Reshaping a nanobody against a carrier domain of plipastatin synthase

We start with a nanobody modelled against the carrier domain of plipastatin synthase subunit B from Bacillus subtilis. It meets a largely helical surface using its CDR2 and CDR3 loops and a stretch of framework. Every structure and outcome here is a computed prediction, and none comes from an experiment.

The target sequence is: SPRNEIETVMAEIWEELLNVDELGVSANFFKLGGDSIKALQVCARLKQRGFETTVREMFEHQTLGELSARVRKDV

The starting nanobody is: EVQLVESGGGLVQPGRSLTLSCAASGSISDSNSMGWYRQAPGKQRELVAAINDKGSAVADSVKGRFTISRDNAKNSIYLQMNSLRPEDTALYYCARQSPRNPGKFYWGQGTQVTVSS

This is the structural model for those sequences.
Amino acid sequence: SPRNEIETVMAEIWEELLNVDELGVSANFFKLGGDSIKALQVCARLKQRGFETTVREMFEHQTLGELSARVRKDV
Amino acid sequence: EVQLVESGGGLVQPGRSLTLSCAASGSISDSNSMGWYRQAPGKQRELVAAINDKGSAVADSVKGRFTISRDNAKNSIYLQMNSLRPEDTALYYCARQSPRNPGKFYWGQGTQVTVSS
Repeated sequence: SPRNEIETVMAEIWEELLNVDELGVSANFFKLGGDSIKALQVCARLKQRGFETTVREMFEHQTLGELSARVRKDV
Repeated sequence: EVQLVESGGGLVQPGRSLTLSCAASGSISDSNSMGWYRQAPGKQRELVAAINDKGSAVADSVKGRFTISRDNAKNSIYLQMNSLRPEDTALYYCARQSPRNPGKFYWGQGTQVTVSS
């Protein structure tokens, strides 16, 4: 289960884009059907929510927990 | 083994347009994504645009200026770059996502785009 605000927002975005439910921190974006197109969409939706990450970071940190720890608040 | 060959780079003035082409040695009609990455001197390689059989997307930094397209008959993808800026200066690489390892890519040699007065 998501442990904080950033993980909760990330899980919501992944659930919508990947059409899956009940993601835990060990969920792997690419194993769940993520790709470069969806990675760009994740970055765009995070930015709309006031957070920043990059596609490079998503390929380097592929689980929800790992990536959320690298995400930065914009403001 | 898939080979990817980029072309269309060059030196252009700000505000101008270029079209990059990437020809693949094998069929690209599958569902695996292909895309364009770029790397400026001293920076990490970044994804610019991606395309597969279901759709396409571009990075926020180029939204409204760059368009990716695919021609399966020619086994090629293209990057239309409009309203070019000096910060678009980079070596542009064509990439194809591995069907067996989605976190891995096949890469071309790159084509240089330089935007300068």

Numbering runs sequentially along each chain. In CDR2, Asn52 hydrogen-bonds to target Asp35 and rests against Ile37, Ala50 meets target Ser36 and Ile37, and Ala57 meets target Leu40. In CDR3, Gln97 lies against target Asp35 and Phe105 against target Phe59. The framework adds Gln44 on target Arg56, and Leu47 on target Ser36, Leu40 and Val55. Every substitution is in the nanobody, and each variant is compared with the parent, the best design so far.

We begin with Gly55→Tyr and Ser56→Met, at two CDR2 positions that only graze target Ile37. Predicted binding is much weaker, and no reliable complex emerges. Two large side chains may crowd this turn, but we cannot separate their effects.

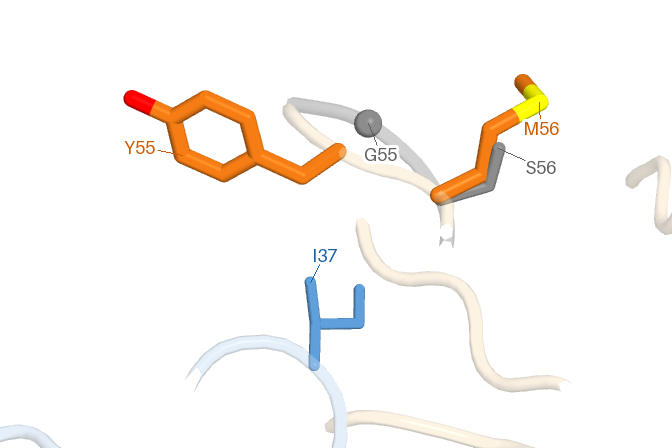
Gly55→Tyr and Ser56→Met beside target Ile37, with old side chains gray, new ones orange and target residues blue. Throughout, dashed lines are the polar contacts of just the one model drawn; only those that persist from model to model count as bonds in the text.

In CDR3, we try Pro102→Asn and Phe105→Leu. The proline skims target Phe30 and Phe59, and the phenylalanine leans on Phe59. Predicted affinity rises, making this the parent. Asn102 sits against Phe30 and hydrogen-bonds to the backbone of target Gly34, while Leu105 keeps the Phe59 contact. These may outweigh two losses, as Ala50 leaves target Ile37 and Ala57 leaves target Leu40, though neither substitution can take sole credit.

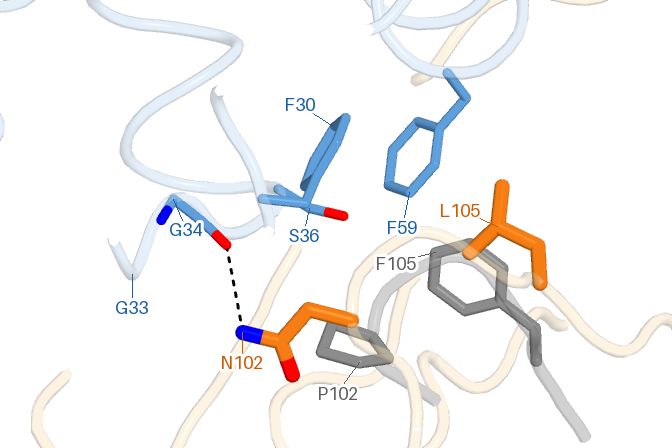
Pro102→Asn and Phe105→Leu with target Phe30, Gly34 and Phe59.

Next come Asn52→Tyr and Ala59→Ser. The asparagine engages target Asp35 and Ile37, and the alanine hardly reaches target Leu40. This is a far poorer predicted binder, with no dependable placement. An aromatic ring this large may not fit where the short amide makes its hydrogen bond.

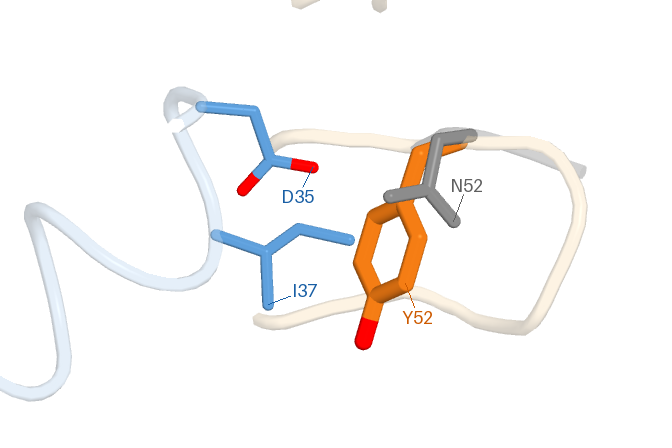
Asn52→Tyr, overlaid on the parent's pose, with target Asp35 and Ile37.

Gly55→Asp and Ser56→Asp revisit the pair at the fringe of target Ile37. They are predicted to weaken binding. Both aspartates stay peripheral, and Ala57 loses the contact it makes with Ile37 in the parent. Adjacent negative charges are plausibly poor company for a hydrophobic side chain.

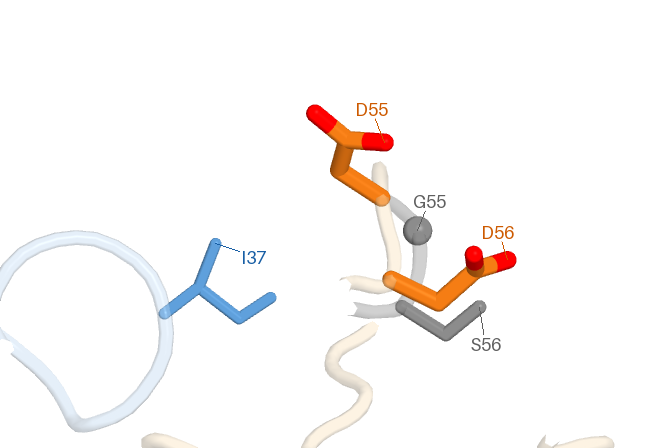
Gly55→Asp and Ser56→Asp near target Ile37.

Now take Ile51→Phe and Gln97→Ser. Ile51 just brushes target Ile37, whereas Gln97 in this parent touches target Asp35 and Phe59 and hydrogen-bonds to the Ser36 backbone. Predicted affinity falls sharply, and the complex becomes uncertain. Serine may be too short to do glutamine's job, although the new ring could also contribute.

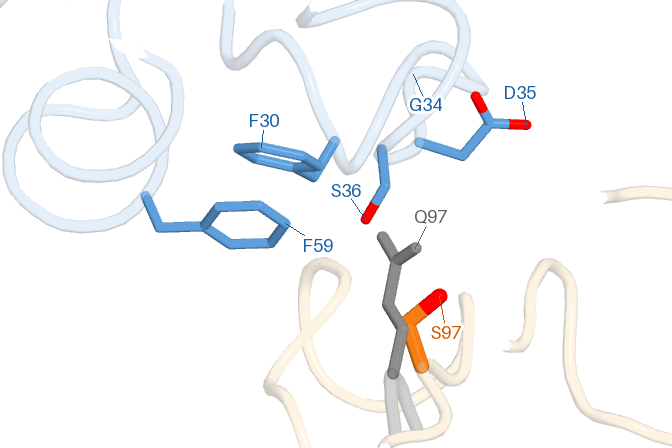
Gln97→Ser among target Asp35, Ser36 and Phe59.

Ser33→Lys, in CDR1, comes with Asn52→His. The serine hydrogen-bonds to target Ser36, and the asparagine to target Asp35. Predicted binding is about the same, so the parent stays. Lys33 forms a salt bridge with Asp35, His52 preserves both that position's hydrogen bond and its contact with target Ile37, and Gln97 gains a hydrogen bond to Ser36. This looks like an even exchange of polar interactions.

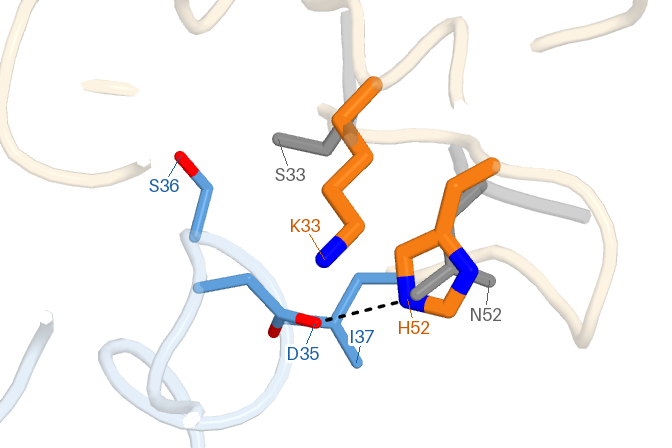
Ser33→Lys and Asn52→His with target Asp35, Ser36 and Ile37.

Consider Ile51→Leu, Ser56→Arg and Leu105→Thr together. The first two positions lie at the edge of target Ile37, and Leu105 covers target Phe59. Predicted binding is far weaker, leaving no trustworthy structure to inspect. A small, polar threonine would probably cover that ring poorly, but it is only one of three suspects.

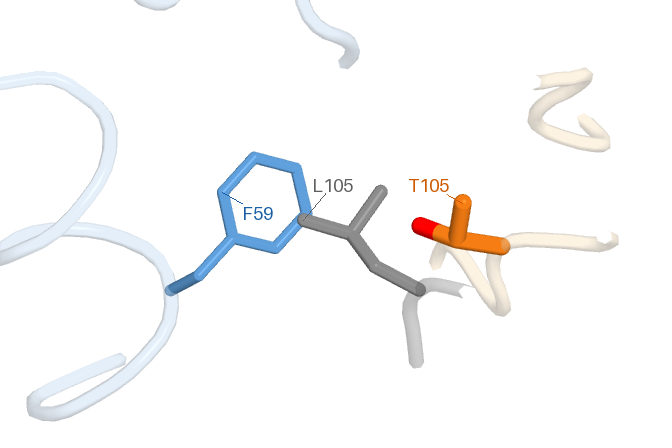
Leu105→Thr beside target Phe59.

Ala59→Ile and Gly103→Trp enlarge two small residues. The alanine grazes target Leu40, and the glycine's backbone hydrogen-bonds to target Gln62. Predicted affinity is essentially unchanged, and neither substitution is kept. Ile59 reaches Leu40, Trp103 lies on target Phe30 and Lys31, and the Gln62 bond passes to the backbone of Asn102. Meanwhile Asn52 loses target Ile37, so gains and losses may cancel.

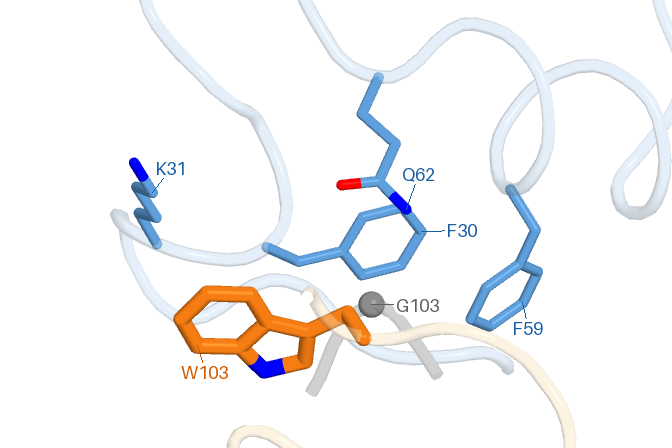
Gly103→Trp with target Phe30, Lys31 and Gln62.

With Val58→Tyr and Leu105→Ala, we change a residue marginally in touch with target Leu40 and the one seated on target Phe59. The result is a much poorer predicted binder. Tyr58 remains marginal, and Ala105 has no stable target contact. Uncovering Phe59 is the likelier cause, since a methyl group cannot match leucine's reach.

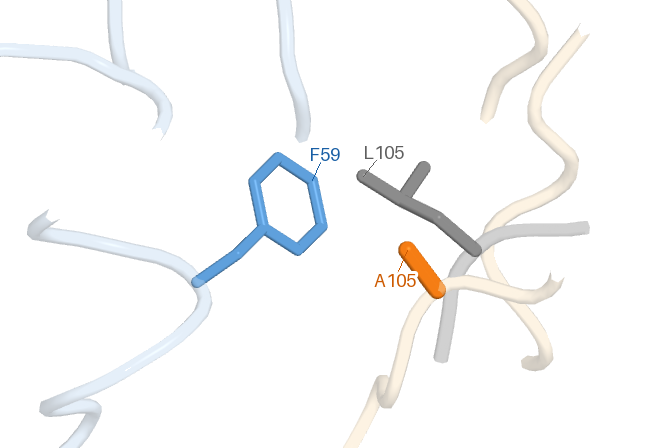
Leu105→Ala and target Phe59.

Another variant combines Asn52→Ile, Gln97→Asp and Asn102→Ser. The old residues hydrogen-bond to the target at Asp35, the Ser36 backbone and the Gly34 backbone, respectively. Predicted affinity falls steeply, and the nanobody cannot be placed with confidence. Isoleucine's side chain cannot hydrogen-bond, and an aspartate could repel Asp35, so several faults may add up.

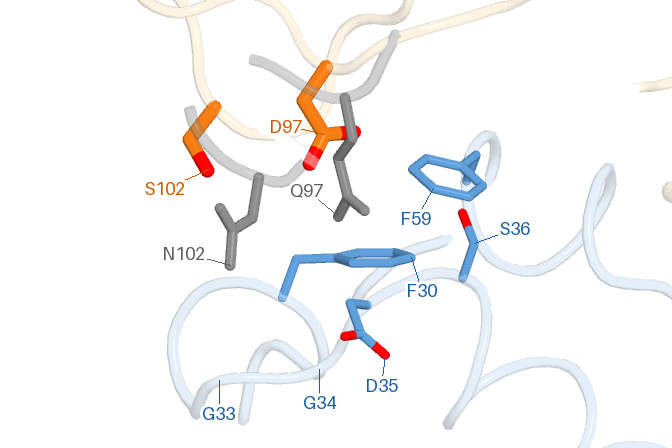
Gln97→Asp and Asn102→Ser, overlaid on the parent's pose, with target Phe30, Gly34, Asp35 and Ser36.

Ile51→Phe and Ala57→Trp put two aromatics into CDR2, where Ile51 skims target Ile37 and Ala57 rests on it. Predicted binding is weaker. Trp57 spans target Ile37 and Leu40, but the nanobody shifts. Its Ser33, Tyr37 and Ala50 gain contacts with target Asp35, Ser36 and Ile37, respectively, while Gln44, Leu47 and Ala50 lose target Arg56, Val55 and Ser36. The added bulk seems to buy local packing at the expense of the framework's seating.

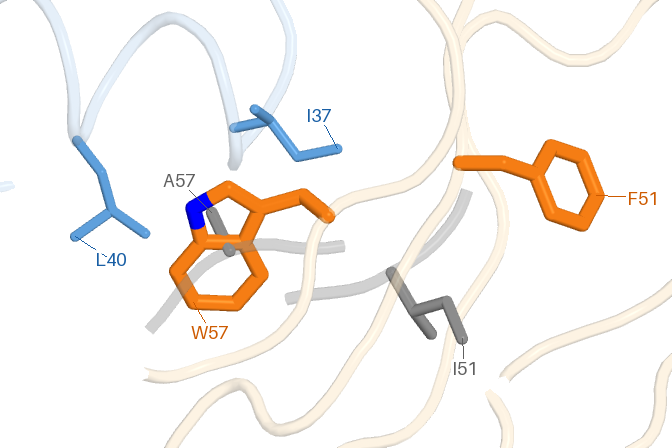
Ile51→Phe and Ala57→Trp near target Ile37 and Leu40.

Asn52→His returns, now with Gln97→Phe. The outgoing amides bond to target Asp35 and the Ser36 backbone. The pair is predicted to weaken binding greatly, and gives no credible pose. Since histidine is tolerated alongside Lys33, suspicion falls on Phe97, whose ring cannot replace glutamine's hydrogen bond.

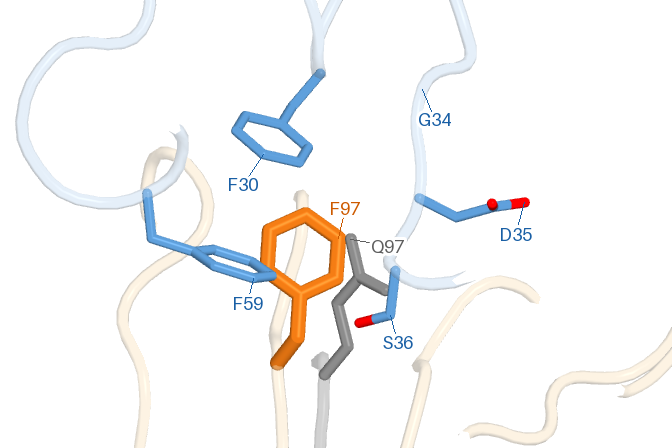
Gln97→Phe with target Asp35, Ser36 and Phe59.

Ala50→Ser and Leu105→Ile alter the residues lying against target Ser36 and Phe59. Predicted affinity falls. Yet Ser50 adds a hydrogen bond to Ser36 and Ile105 still meets Phe59, so the contacts do not explain the result.

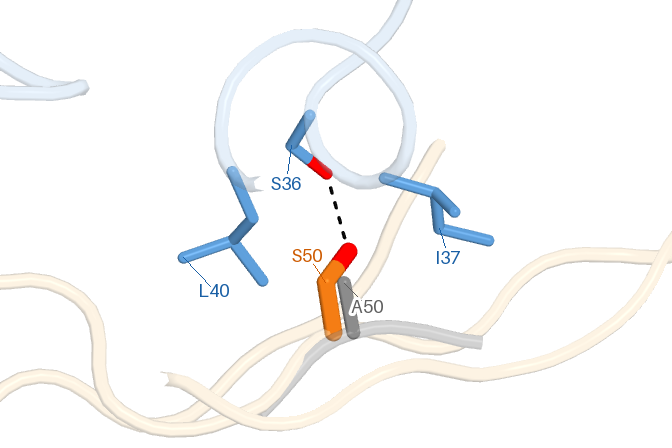
Ala50→Ser beside target Ser36, Ile37 and Leu40.

Val58→Ile is paired with Gly103→Asp. The valine scarcely meets target Leu40, and the glycine holds target Gln62 through its backbone. Predicted binding is weaker, although both contacts survive, Ala57 reaches Leu40 and Gln97 gains a hydrogen bond to target Ser36. Again, the contacts offer no clear reason.

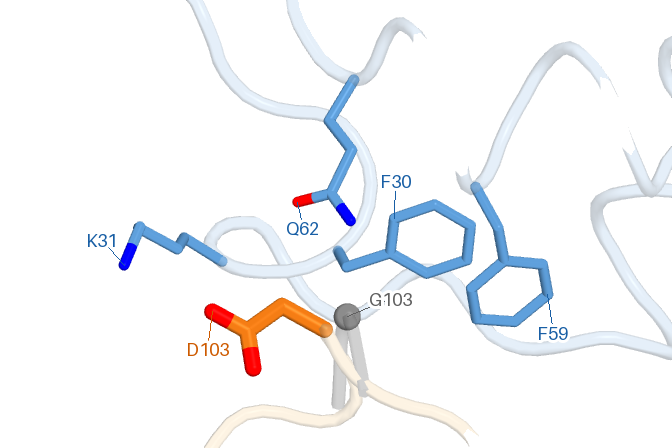
Gly103→Asp with target Phe30, Lys31, Phe59 and Gln62.

We turn to Ala57→Gly and Gly103→Thr. The alanine contacts target Ile37, and the glycine's backbone bonds to target Gln62. This is a better predicted binder, and it becomes the parent. Thr103 retains the bond and adds packing against target Lys31. Gly57 makes little contact, but Ala50 regains Ile37, and framework Arg45 forms a backbone hydrogen bond to target Arg56. Trimming one loop while filling out the other may let the nanobody settle more snugly.

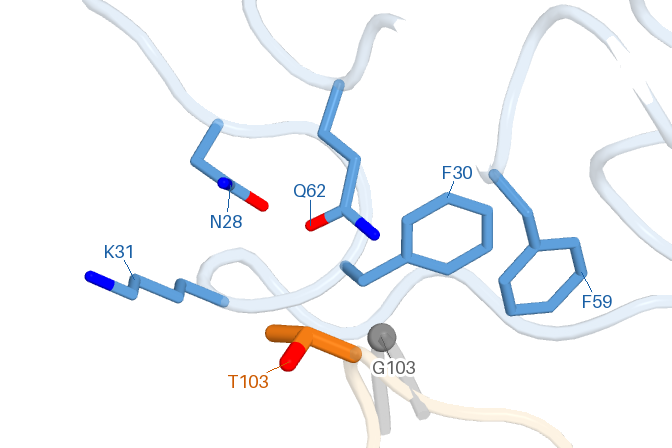
Gly103→Thr with target Phe30, Lys31 and Gln62.

Gly55→Gln, Val58→Tyr and Asn102→Pro arrive together. The glycine and valine brush target Ile37 and Leu40, respectively, and the asparagine now hydrogen-bonds to the backbone of target Phe30. The trio is predicted to strengthen binding, and we carry it forward. Gln55 settles against Ile37, Tyr58 stays peripheral, and the restored proline only skims target Phe30 and Phe59. The new packing, perhaps with a stiffer CDR3, may repay the lost bond. Tolerance of Tyr58 here also supports our earlier suspicion of Ala105.

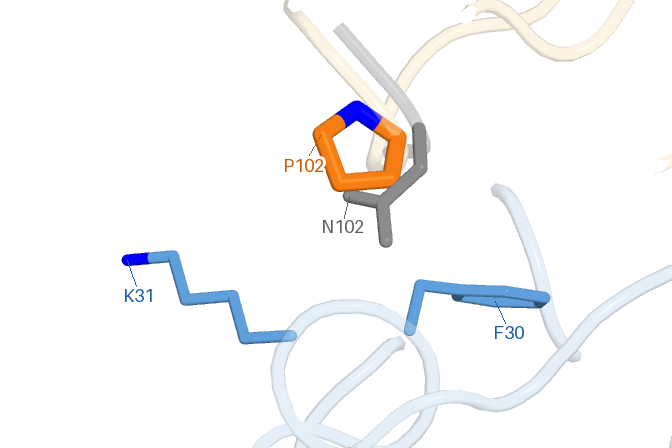
Asn102→Pro near target Phe30 and Lys31.

Now we try Ser33→Ala and Tyr58→Pro. The serine nestles against target Asp35 and Ser36, hydrogen-bonding to the latter's side chain and backbone, while the tyrosine grazes target Leu40. Predicted affinity falls a long way, and no convincing complex forms. Losing the serine hydroxyl is a likely cost, and proline may also distort CDR2.

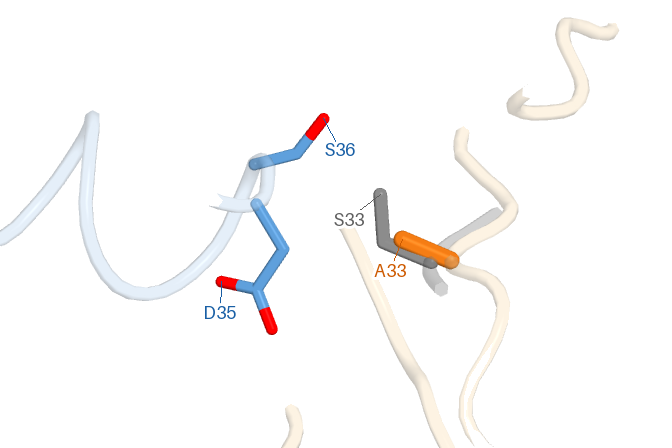
Ser33→Ala, overlaid on the parent's pose, with target Asp35 and Ser36.

Ala50→Met, Ser56→Tyr and Thr103→Leu each add bulk. The alanine abuts target Ser36, the serine borders target Ile37, and the threonine engages target Lys31 and Gln62. This variant is a far poorer predicted binder whose placement is uncertain. Methionine may lack room against Ser36, though any of the three could be responsible.

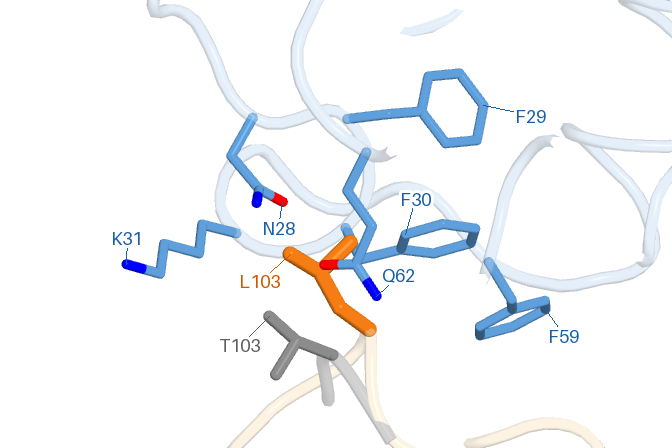
Thr103→Leu, overlaid on the parent's pose, with target Phe30, Lys31 and Gln62.

Within CDR2, we combine Ile51→Met, Asn52→Lys and Ser56→Phe. The asparagine bonds to target Asp35 and rests on target Ile37, which the other two only brush. Predicted binding is much weaker. Met51 and Phe56 stay marginal. Lys52 makes a salt bridge with Asp35 but gives up Ile37, and Ser33 loses its Asp35 contact and its hydrogen bonds to target Ser36. The salt bridge apparently cannot make up for that disrupted network.

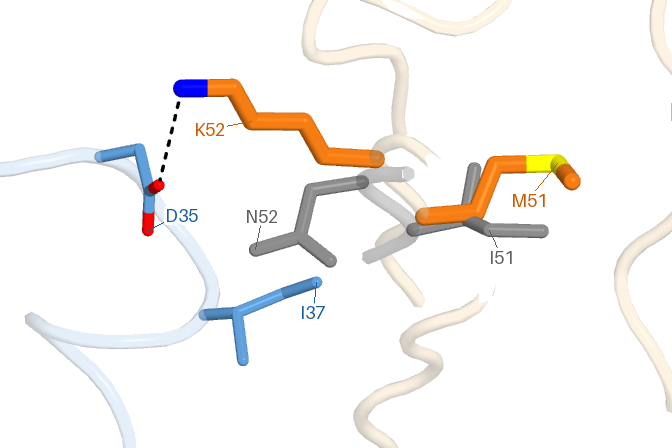
Asn52→Lys and Ile51→Met with target Asp35 and Ile37.

The best design overall carries Gly55→Gln, Ala57→Gly, Val58→Tyr, Gly103→Thr and Phe105→Leu, with position 102 back at proline. Its predicted binding is far stronger than that of the starting nanobody, and its interface is modelled with confidence.

Its sequence is: EVQLVESGGGLVQPGRSLTLSCAASGSISDSNSMGWYRQAPGKQRELVAAINDKQSGYADSVKGRFTISRDNAKNSIYLQMNSLRPEDTALYYCARQSPRNPTKLYWGQGTQVTVSS

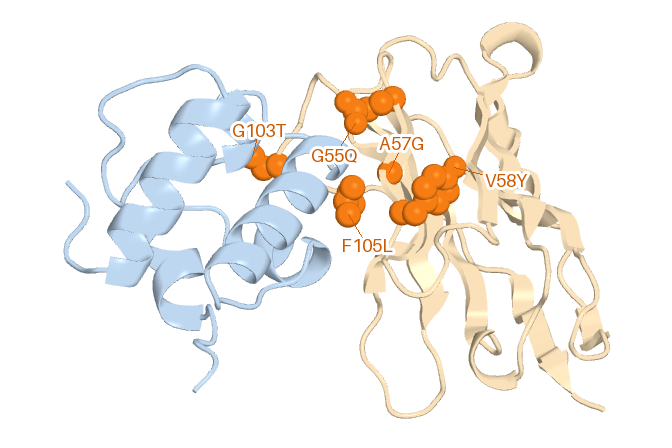
The whole final complex, with the target pale blue, the nanobody pale orange and side chains that differ from the start as orange spheres.

So what does this target want? Around target Gly34, Asp35 and Ser36, the predictions favor well-fitted hydrogen-bonding side chains, here the nanobody's Ser33, Asn52 and Gln97, with a small Ala50 alongside. They favor a hydrophobic Leu105 over target Phe59 and, in the combinations tried, Gln55 against target Ile37, a minimal Gly57, and a compact Thr103 by target Lys31 and Gln62. The framework completes the modelled interface, with Leu47 on target Leu40 and Val55, Gln44 and Arg45 at target Arg56, and salt bridges from Glu46 to that arginine and from Asp60 to target Lys47.

The predictions disfavor variants that shrink position 105, replace Gln97, put acids at both 55 and 56, or load CDR2 with several bulky residues. Because substitutions always come in groups here, these are inferences, but they suggest protecting the polar network and the framework's seating before reaching for an extra contact.